# Single substitutions in a minibinder against a Liquorilactobacillus hordei phage protein

The target was a phage protein from Liquorilactobacillus hordei.

Target sequence: MTQNKLTDLNNHLFAELERLGDEGLAGAELAEEINRADAISNIASNVVENANLALKAAIAYDKREGADMRLPGMLETTQDSDSK

Starting minibinder: DDDDDDDDDARRRRRARRIKRTIERLLRHPGSRSPAERQKLGILYQLIELRDELAEMLELAASSGGSSRVRRVVIELFFDPQ

Predicted structure:
């Protein structure tokens, strides 16, 4: 029952790929689907860009902090590294 | 058999790659295509690239699964409806 914001977006993108690629689309129907696909693409691009930045920042921050040195004397806060 | 859990996803990825390469070829040869057909191909290409980027983010998150900070961000991005 988990909702996936980006996974749901991915499913919408694939569904739009299938609709826009339908060989039966022509004339006004094609123009409408192009407009819908363009709008979906613009929104999706912003969402994906924001998510990518957040993920890359978290990874970079984690690598810099973990690879160099931990803060002195802070080891007691890390004893929950694996939860059984 | 090492992993057999994503046959449908693998098939969809191969299809998307074929479509993407076909669209790239068609976009390099705009020739007699109508403006609407070229716009359609461009948007299809964009949608496939966005899907590929999402898949790469999931792969990156999985390879970084030992970090609780990265895992938390993945949860917020992919699984947080509220």
């Amino acid at each position: 029952m988990t909702q996936n914001k980006l996974t749901d977006l991915n499913n919408h993108l694939f569904a739009e790929l299938e609709r826009l690629g339908d060989e039966g689309l022509a004339g006004a129907e094609l123009a409408e689907e192009i407009n819908r696909a363009d709008a979906i693409s613009n929104i999706a691009s912003n969402v994906v860009e924001n998510a990518n930045l957040a993920l890359k920042a978290a990874i970079a921050y984690d690598k810099r902090e973990g690879a160099d040195m931990r803060l002195p004397g802070m080891l007691e806060t890390t004893q929950d590294s694996d939860s059984k | 058999d090492d992993d057999d859990d994503d046959d449908d996803d693998a098939r969809r990825r191969r299809r998307a790659r074929r479509i993407k390469r076909t669209i790239e070829r068609l976009l390099r040869h705009p020739g007699s295509r109508s403006p609407a057909e070229r716009q359609k191909l461009g948007i299809l290409y964009q949608l496939i690239e966005l899907r590929d980027e999402l898949a790469e983010m999931l792969e990156l998150a999985a390879s970084s699964g030992g970090s609780s900070r990265v895992r938390r961000v993945v949860i917020e991005l992919f699984f947080d409806p509220q």

All structures and outcomes described here were computed rather than measured, with effects on binding inferred from models of the complex.

## Trial 1: F78Y

F78Y, in helix 3 of the binder, was predicted to be neutral relative to the starting design, which served as the reference (the best design so far). Neither sequence could be placed reliably on the target, so the added hydroxyl had no defined contacts to interpret. F78 was retained.

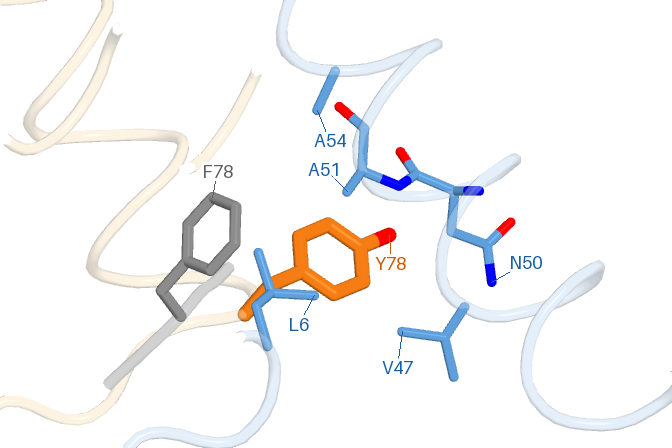
F78Y near target L6, A51 and A54, with the old binder overlaid on the new pose, the old side chain in gray, the new one in orange and target residues in blue. Only one of the repeated predictions is pictured each time, with dashes for its possible hydrogen bonds; the text follows the consensus of the predictions, so the two can differ.

## Trial 2: V70L

Lengthening a hydrophobic side chain in helix 3 with V70L left the expected binding about the same. The binder's position on the target was uncertain with either residue, and the substitution was not kept.

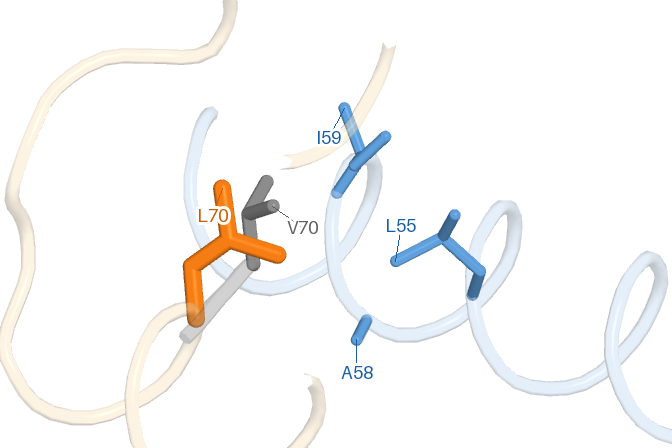
V70L near target L55, A58 and I59, with the old binder overlaid on the new pose.

## Trial 3: R12V

R12V, in helix 1, was predicted to be harmless but no improvement. The reference had no dependable placement, whereas the variant's valine lay against target F14. A nonpolar side chain suits an aromatic ring, but this contact brought no clear computed advantage, and R12 stayed.

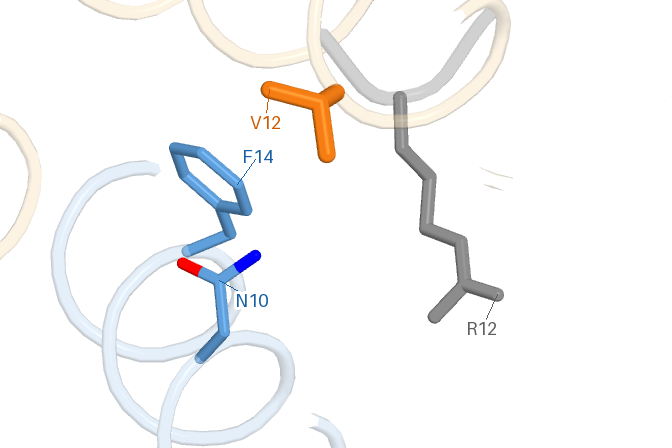
R12V beside target N10 and F14, with the old binder overlaid on the new pose.

## Trial 4: R15W

The R15W variant was expected to bind about as well as the reference. Exchanging a positive charge in helix 1 for a large aromatic ring left the arrangement of the two chains unresolved, and the arginine was retained.

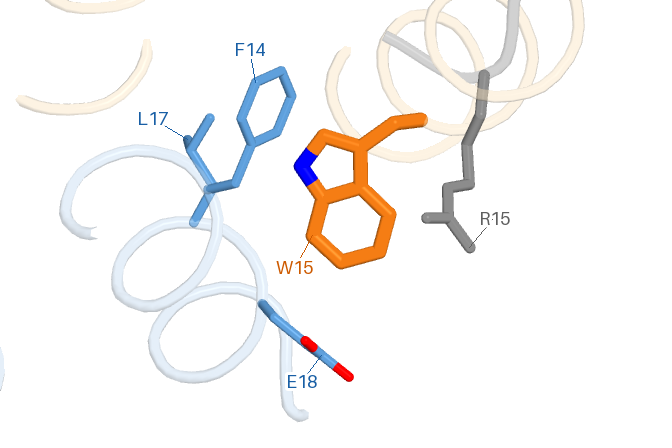
R15W near target F14, L17 and E18.

## Trial 5: R69F

No appreciable change in binding was predicted for R69F, in helix 3. This substitution also traded a charge for an aromatic ring, and again no trustworthy interface emerged. It was set aside.

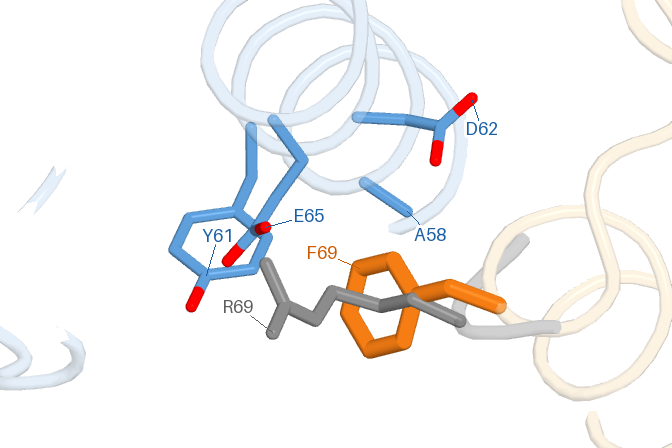
R69F near target A58, Y61, D62 and E65.

## Trial 6: R69N

R69N, which put a short, uncharged polar residue at the same position, was likewise predicted to be neutral. With the complex poorly defined for arginine, phenylalanine and asparagine alike, the comparisons said little about what this position preferred. The reference did not change.

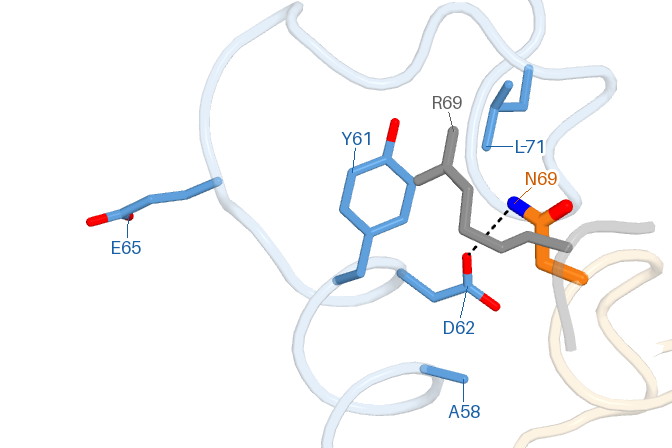
R69N near target A58, Y61, D62 and E65.

## Trial 7: F79L

F79L, near the binder's C-terminus in helix 3, made little difference to predicted binding. The smaller aliphatic side chain gave no more certain a placement than the ring had, and F79 was kept.

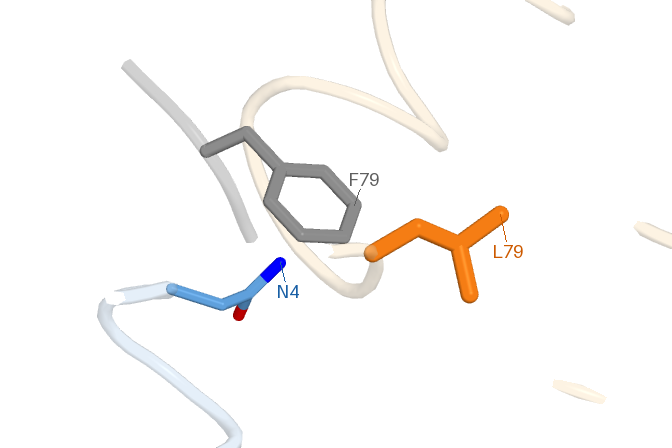
F79L near target N4, with the old binder overlaid on the new pose.

## Trial 8: F79Y

The F79Y variant was expected to be neither a stronger nor a weaker binder. Keeping the ring and adding a hydroxyl still left the binding mode undetermined, so the starting design remained the reference.

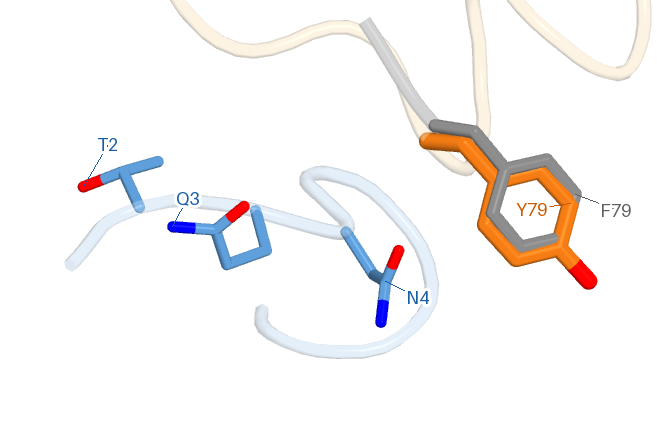
F79Y near target T2, Q3 and N4.

## Trial 9: L47I

L47I, in helix 2, was predicted to be helpful. Where the leucine design had no settled position, the variant docked with I47 against target L13, E16 and L17. The two leucines and the aliphatic part of the glutamate offered a suitable surface for a nonpolar side chain. Because leucine and isoleucine are isomers, the benefit probably came from shape, with branching closer to the backbone fitting this patch better. The variant became the reference.

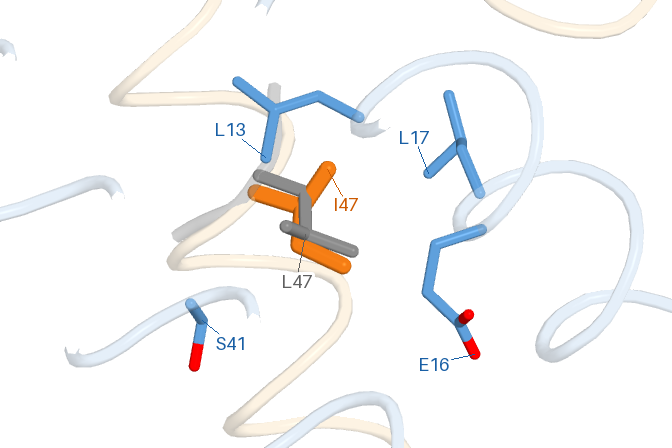
L47I with target L13, E16, L17 and S41.

## Trial 10: F78Y

F78Y, now made in the design carrying I47, was predicted to be harmful. In the reference, F78 rested on target L6 and its backbone hydrogen-bonded to target T7. With tyrosine, the complex could no longer be modelled with confidence. The hydroxyl may have been poorly accommodated beside the leucine, a cost that would have gone unseen in trial 1, when there was no defined interface to lose. F78 was retained.

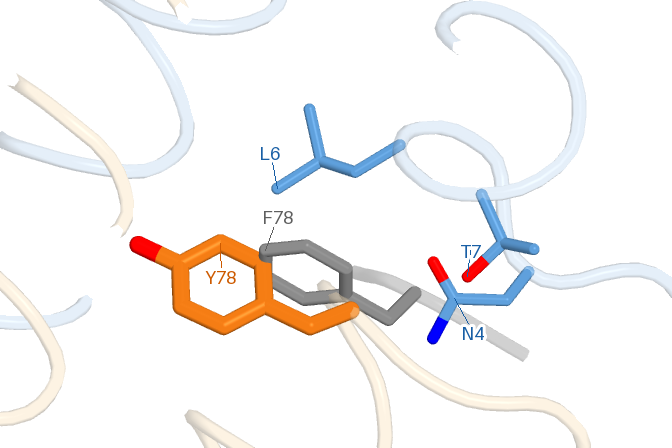
F78Y with target N4, L6 and T7.

## Trial 11: K40R

With K40R in helix 2, the design was expected to be a stronger binder. K40 had hydrogen-bonded to the backbone of target L20 and touched target L20 and I34. R40 preserved these interactions, added a hydrogen bond to the backbone of target D22 in a loop, and reached target L30. The longer side chain and its broad guanidinium group probably allowed it to bridge backbone carbonyls while covering more nonpolar surface. R40 joined I47 in the reference.

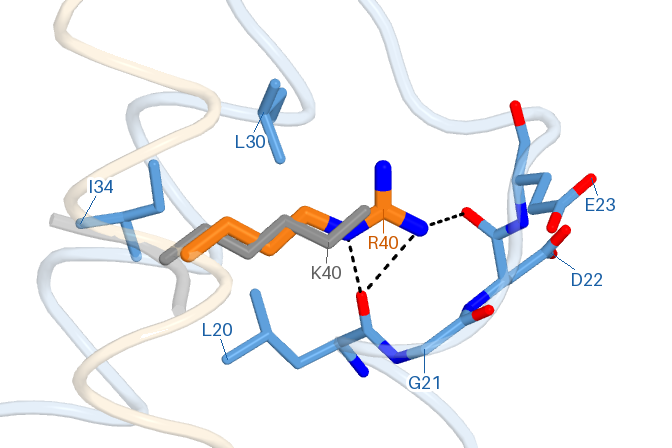
K40R with target L20, D22, L30 and I34.

## Trial 12: L77I

A weaker binder was expected from L77I, in helix 3. Both residues contacted target L6 and A51, but the main-chain hydrogen bonds from binder residue 77 to target L6 and from binder F78 to target T7 disappeared. New contacts from binder L60, A61 and S64 to target K56, L55 and I59, respectively, did not compensate. Branching next to the backbone may have disturbed the close approach of the two main chains. The exchange that helped at position 47 was therefore not adopted here.

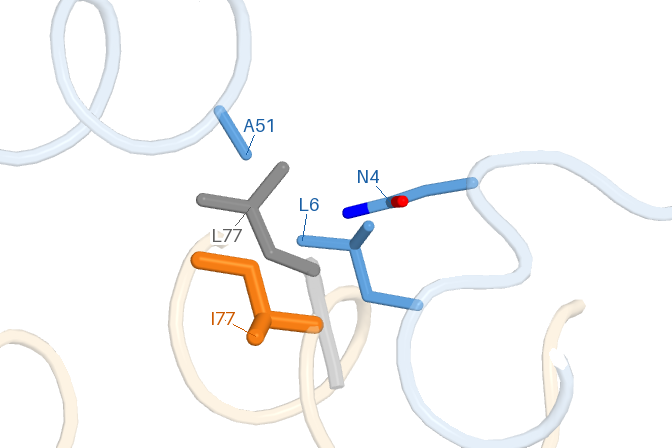
L77I with target N4, L6 and A51.

## Trial 13: I47A

I47A was predicted to be very harmful. Shortening the helix 2 side chain that had met target L13, E16 and L17 left the whole binder without a reliable placement. Together with the result for leucine, this suggested that the site needed both the bulk and the particular shape of isoleucine, which was kept.

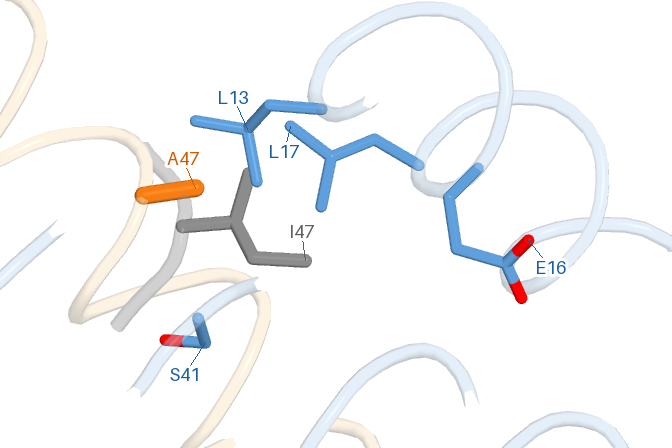
I47A with target L13, E16, L17 and S41.

## Trial 14: L60D

The L60D variant, altered in helix 2, was expected to be a weaker binder. L60 had lain against target I59, which the aspartate only grazed. A short, charged side chain is a poor partner for isoleucine, and the lost hydrophobic contact probably outweighed a new one between binder A61 and target L55. The reference kept L60.

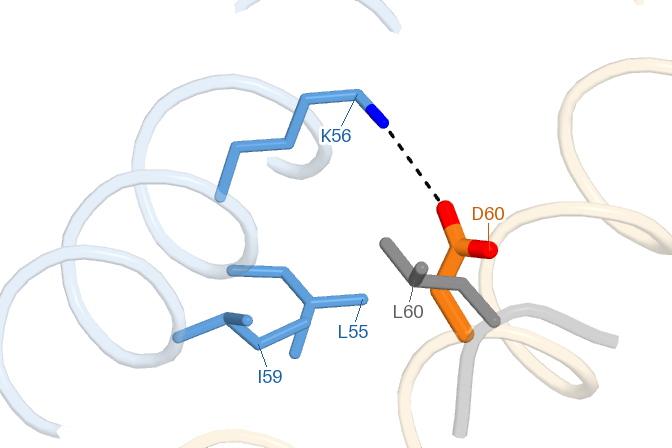
L60D with target L55, K56 and I59.

## Trial 15: L44F

L44F, in helix 2, was predicted to be harmful. Phenylalanine touched the same target residues as leucine (L17, L20 and G21), so the contacts alone did not explain the result. The rigid ring may have fitted less well into the shallow space beside the glycine. The substitution was dropped.

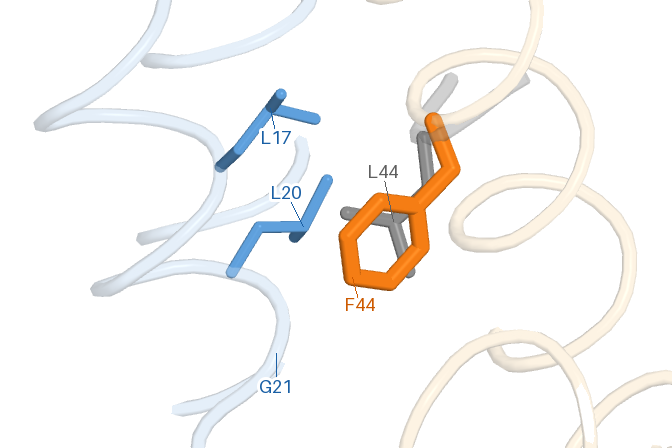
L44F with target L17, L20 and G21.

## Trial 16: R51L

R51L, in helix 2, was expected to give a much stronger binder. R51 had hydrogen-bonded to the side chain and backbone of target N10 while lying against target L13 and F14. Leucine gave up those bonds but stayed in contact with the same residues. Binder Q46 also lost its hydrogen bond to target S41, and the binder F78 backbone lost part of its hydrogen bonding to target T7. The predicted gain despite these losses suggested that a compact nonpolar residue suited the surface of target L13 and F14 far better than a partly buried charge. L51 was carried forward with R40 and I47.

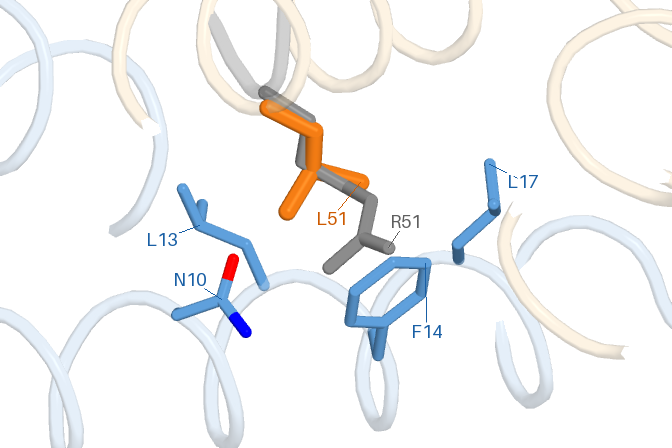
R51L with target N10, L13, F14 and L17.

## Trial 17: L44M

Methionine at position 44 (L44M) was predicted to be harmful. It still met target L17, L20 and G21, and the binder F78 backbone regained a hydrogen bond to target T7. However, binder I47 lost contact with target L17, and binder V74 with target L55. As both a flexible chain and a rigid ring had fared worse, the site appeared to favor the compact, branched shape of leucine. L44 was retained.

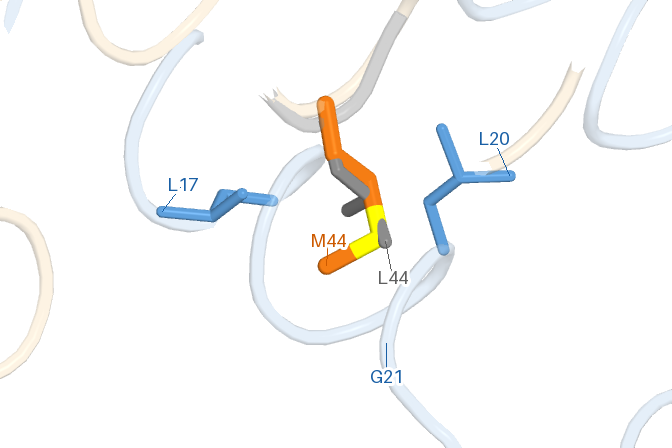
L44M with target L17, L20 and G21.

## Trial 18: L50R

The L50R variant was expected to be a much weaker binder. L50, in helix 2, had covered target A44, S45 and V48, and arginine kept the first two but lost V48. Binder V73 and V74 in helix 3 also lost contact with target L55, while binder Q46 recovered its hydrogen bond to target S41. Placing a charge on this largely nonpolar patch probably loosened the fit well beyond the substituted residue. The reference was unchanged.

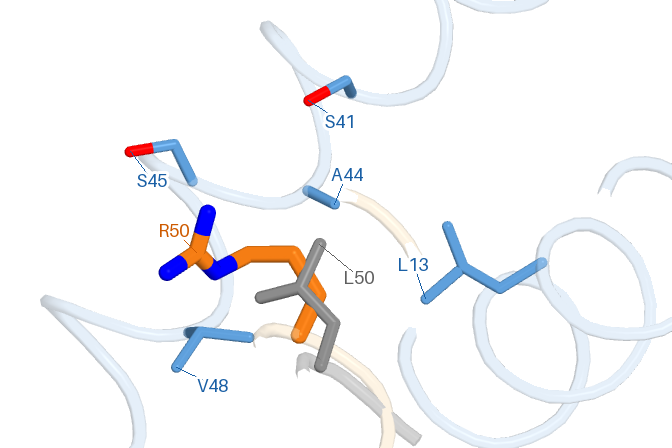
L50R with target S41, A44, S45 and V48.

## Trial 19: L50F

L50F was predicted to be harmless, with no clear benefit. Phenylalanine maintained the contacts with target A44, S45 and V48 and extended to target S41, while binder F79 lost contact with target T7. The small target side chains apparently left room for a ring, suggesting that nonpolar character mattered more here than exact size. L50 stayed in the reference.

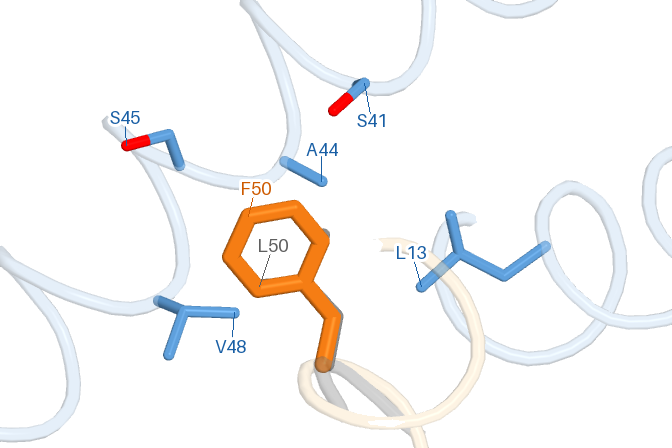
L50F with target S41, A44, S45 and V48.

## The design with K40R, L47I and R51L

The best design combined K40R, L47I and R51L, all in helix 2. It was expected to be a much stronger binder than the starting design, and its interface was modelled with confidence.

Final minibinder: DDDDDDDDDARRRRRARRIKRTIERLLRHPGSRSPAERQRLGILYQIIELLDELAEMLELAASSGGSSRVRRVVIELFFDPQ

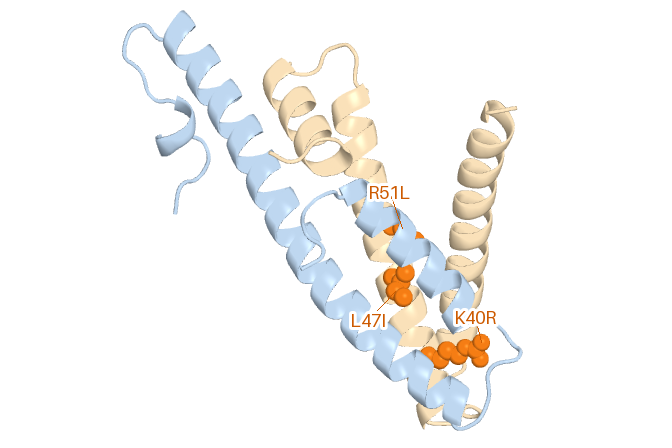
The whole final complex, with the target in pale blue, the binder in pale orange and the side chains that differ from the start as orange spheres.

## What the predictions favored against this target

The predictions favored a nonpolar face on binder helix 2, laid along target L13, F14, L17, L20 and V48. Shape mattered at binder position 47, where isoleucine outperformed leucine and alanine, and at 44, where leucine outperformed phenylalanine and methionine. Position 51 strongly favored leucine over arginine, position 50 accepted leucine or phenylalanine, and position 60 favored leucine against target I59. At position 40, arginine was preferred to lysine, reaching the backbone of target L20 and D22.

In binder helix 3, the models favored L77 and F78 beside target L6, with main-chain hydrogen bonds to target L6 and T7. Binder V70, V73 and V74 covered the nonpolar stretch from target A54 to I59. Binder R69 formed salt bridges with target D62 and E65, as did binder R15 with target E18, although none of these binder residues was varied once the interface was well defined.

The predictions argued against arginine at binder positions 50 and 51, aspartate at 60, truncation at 47, isoleucine at 77 and tyrosine at 78. Overall, they favored closely fitted hydrophobic side chains along the target's helices, with charged residues placed where they could reach backbone carbonyls or acidic side chains.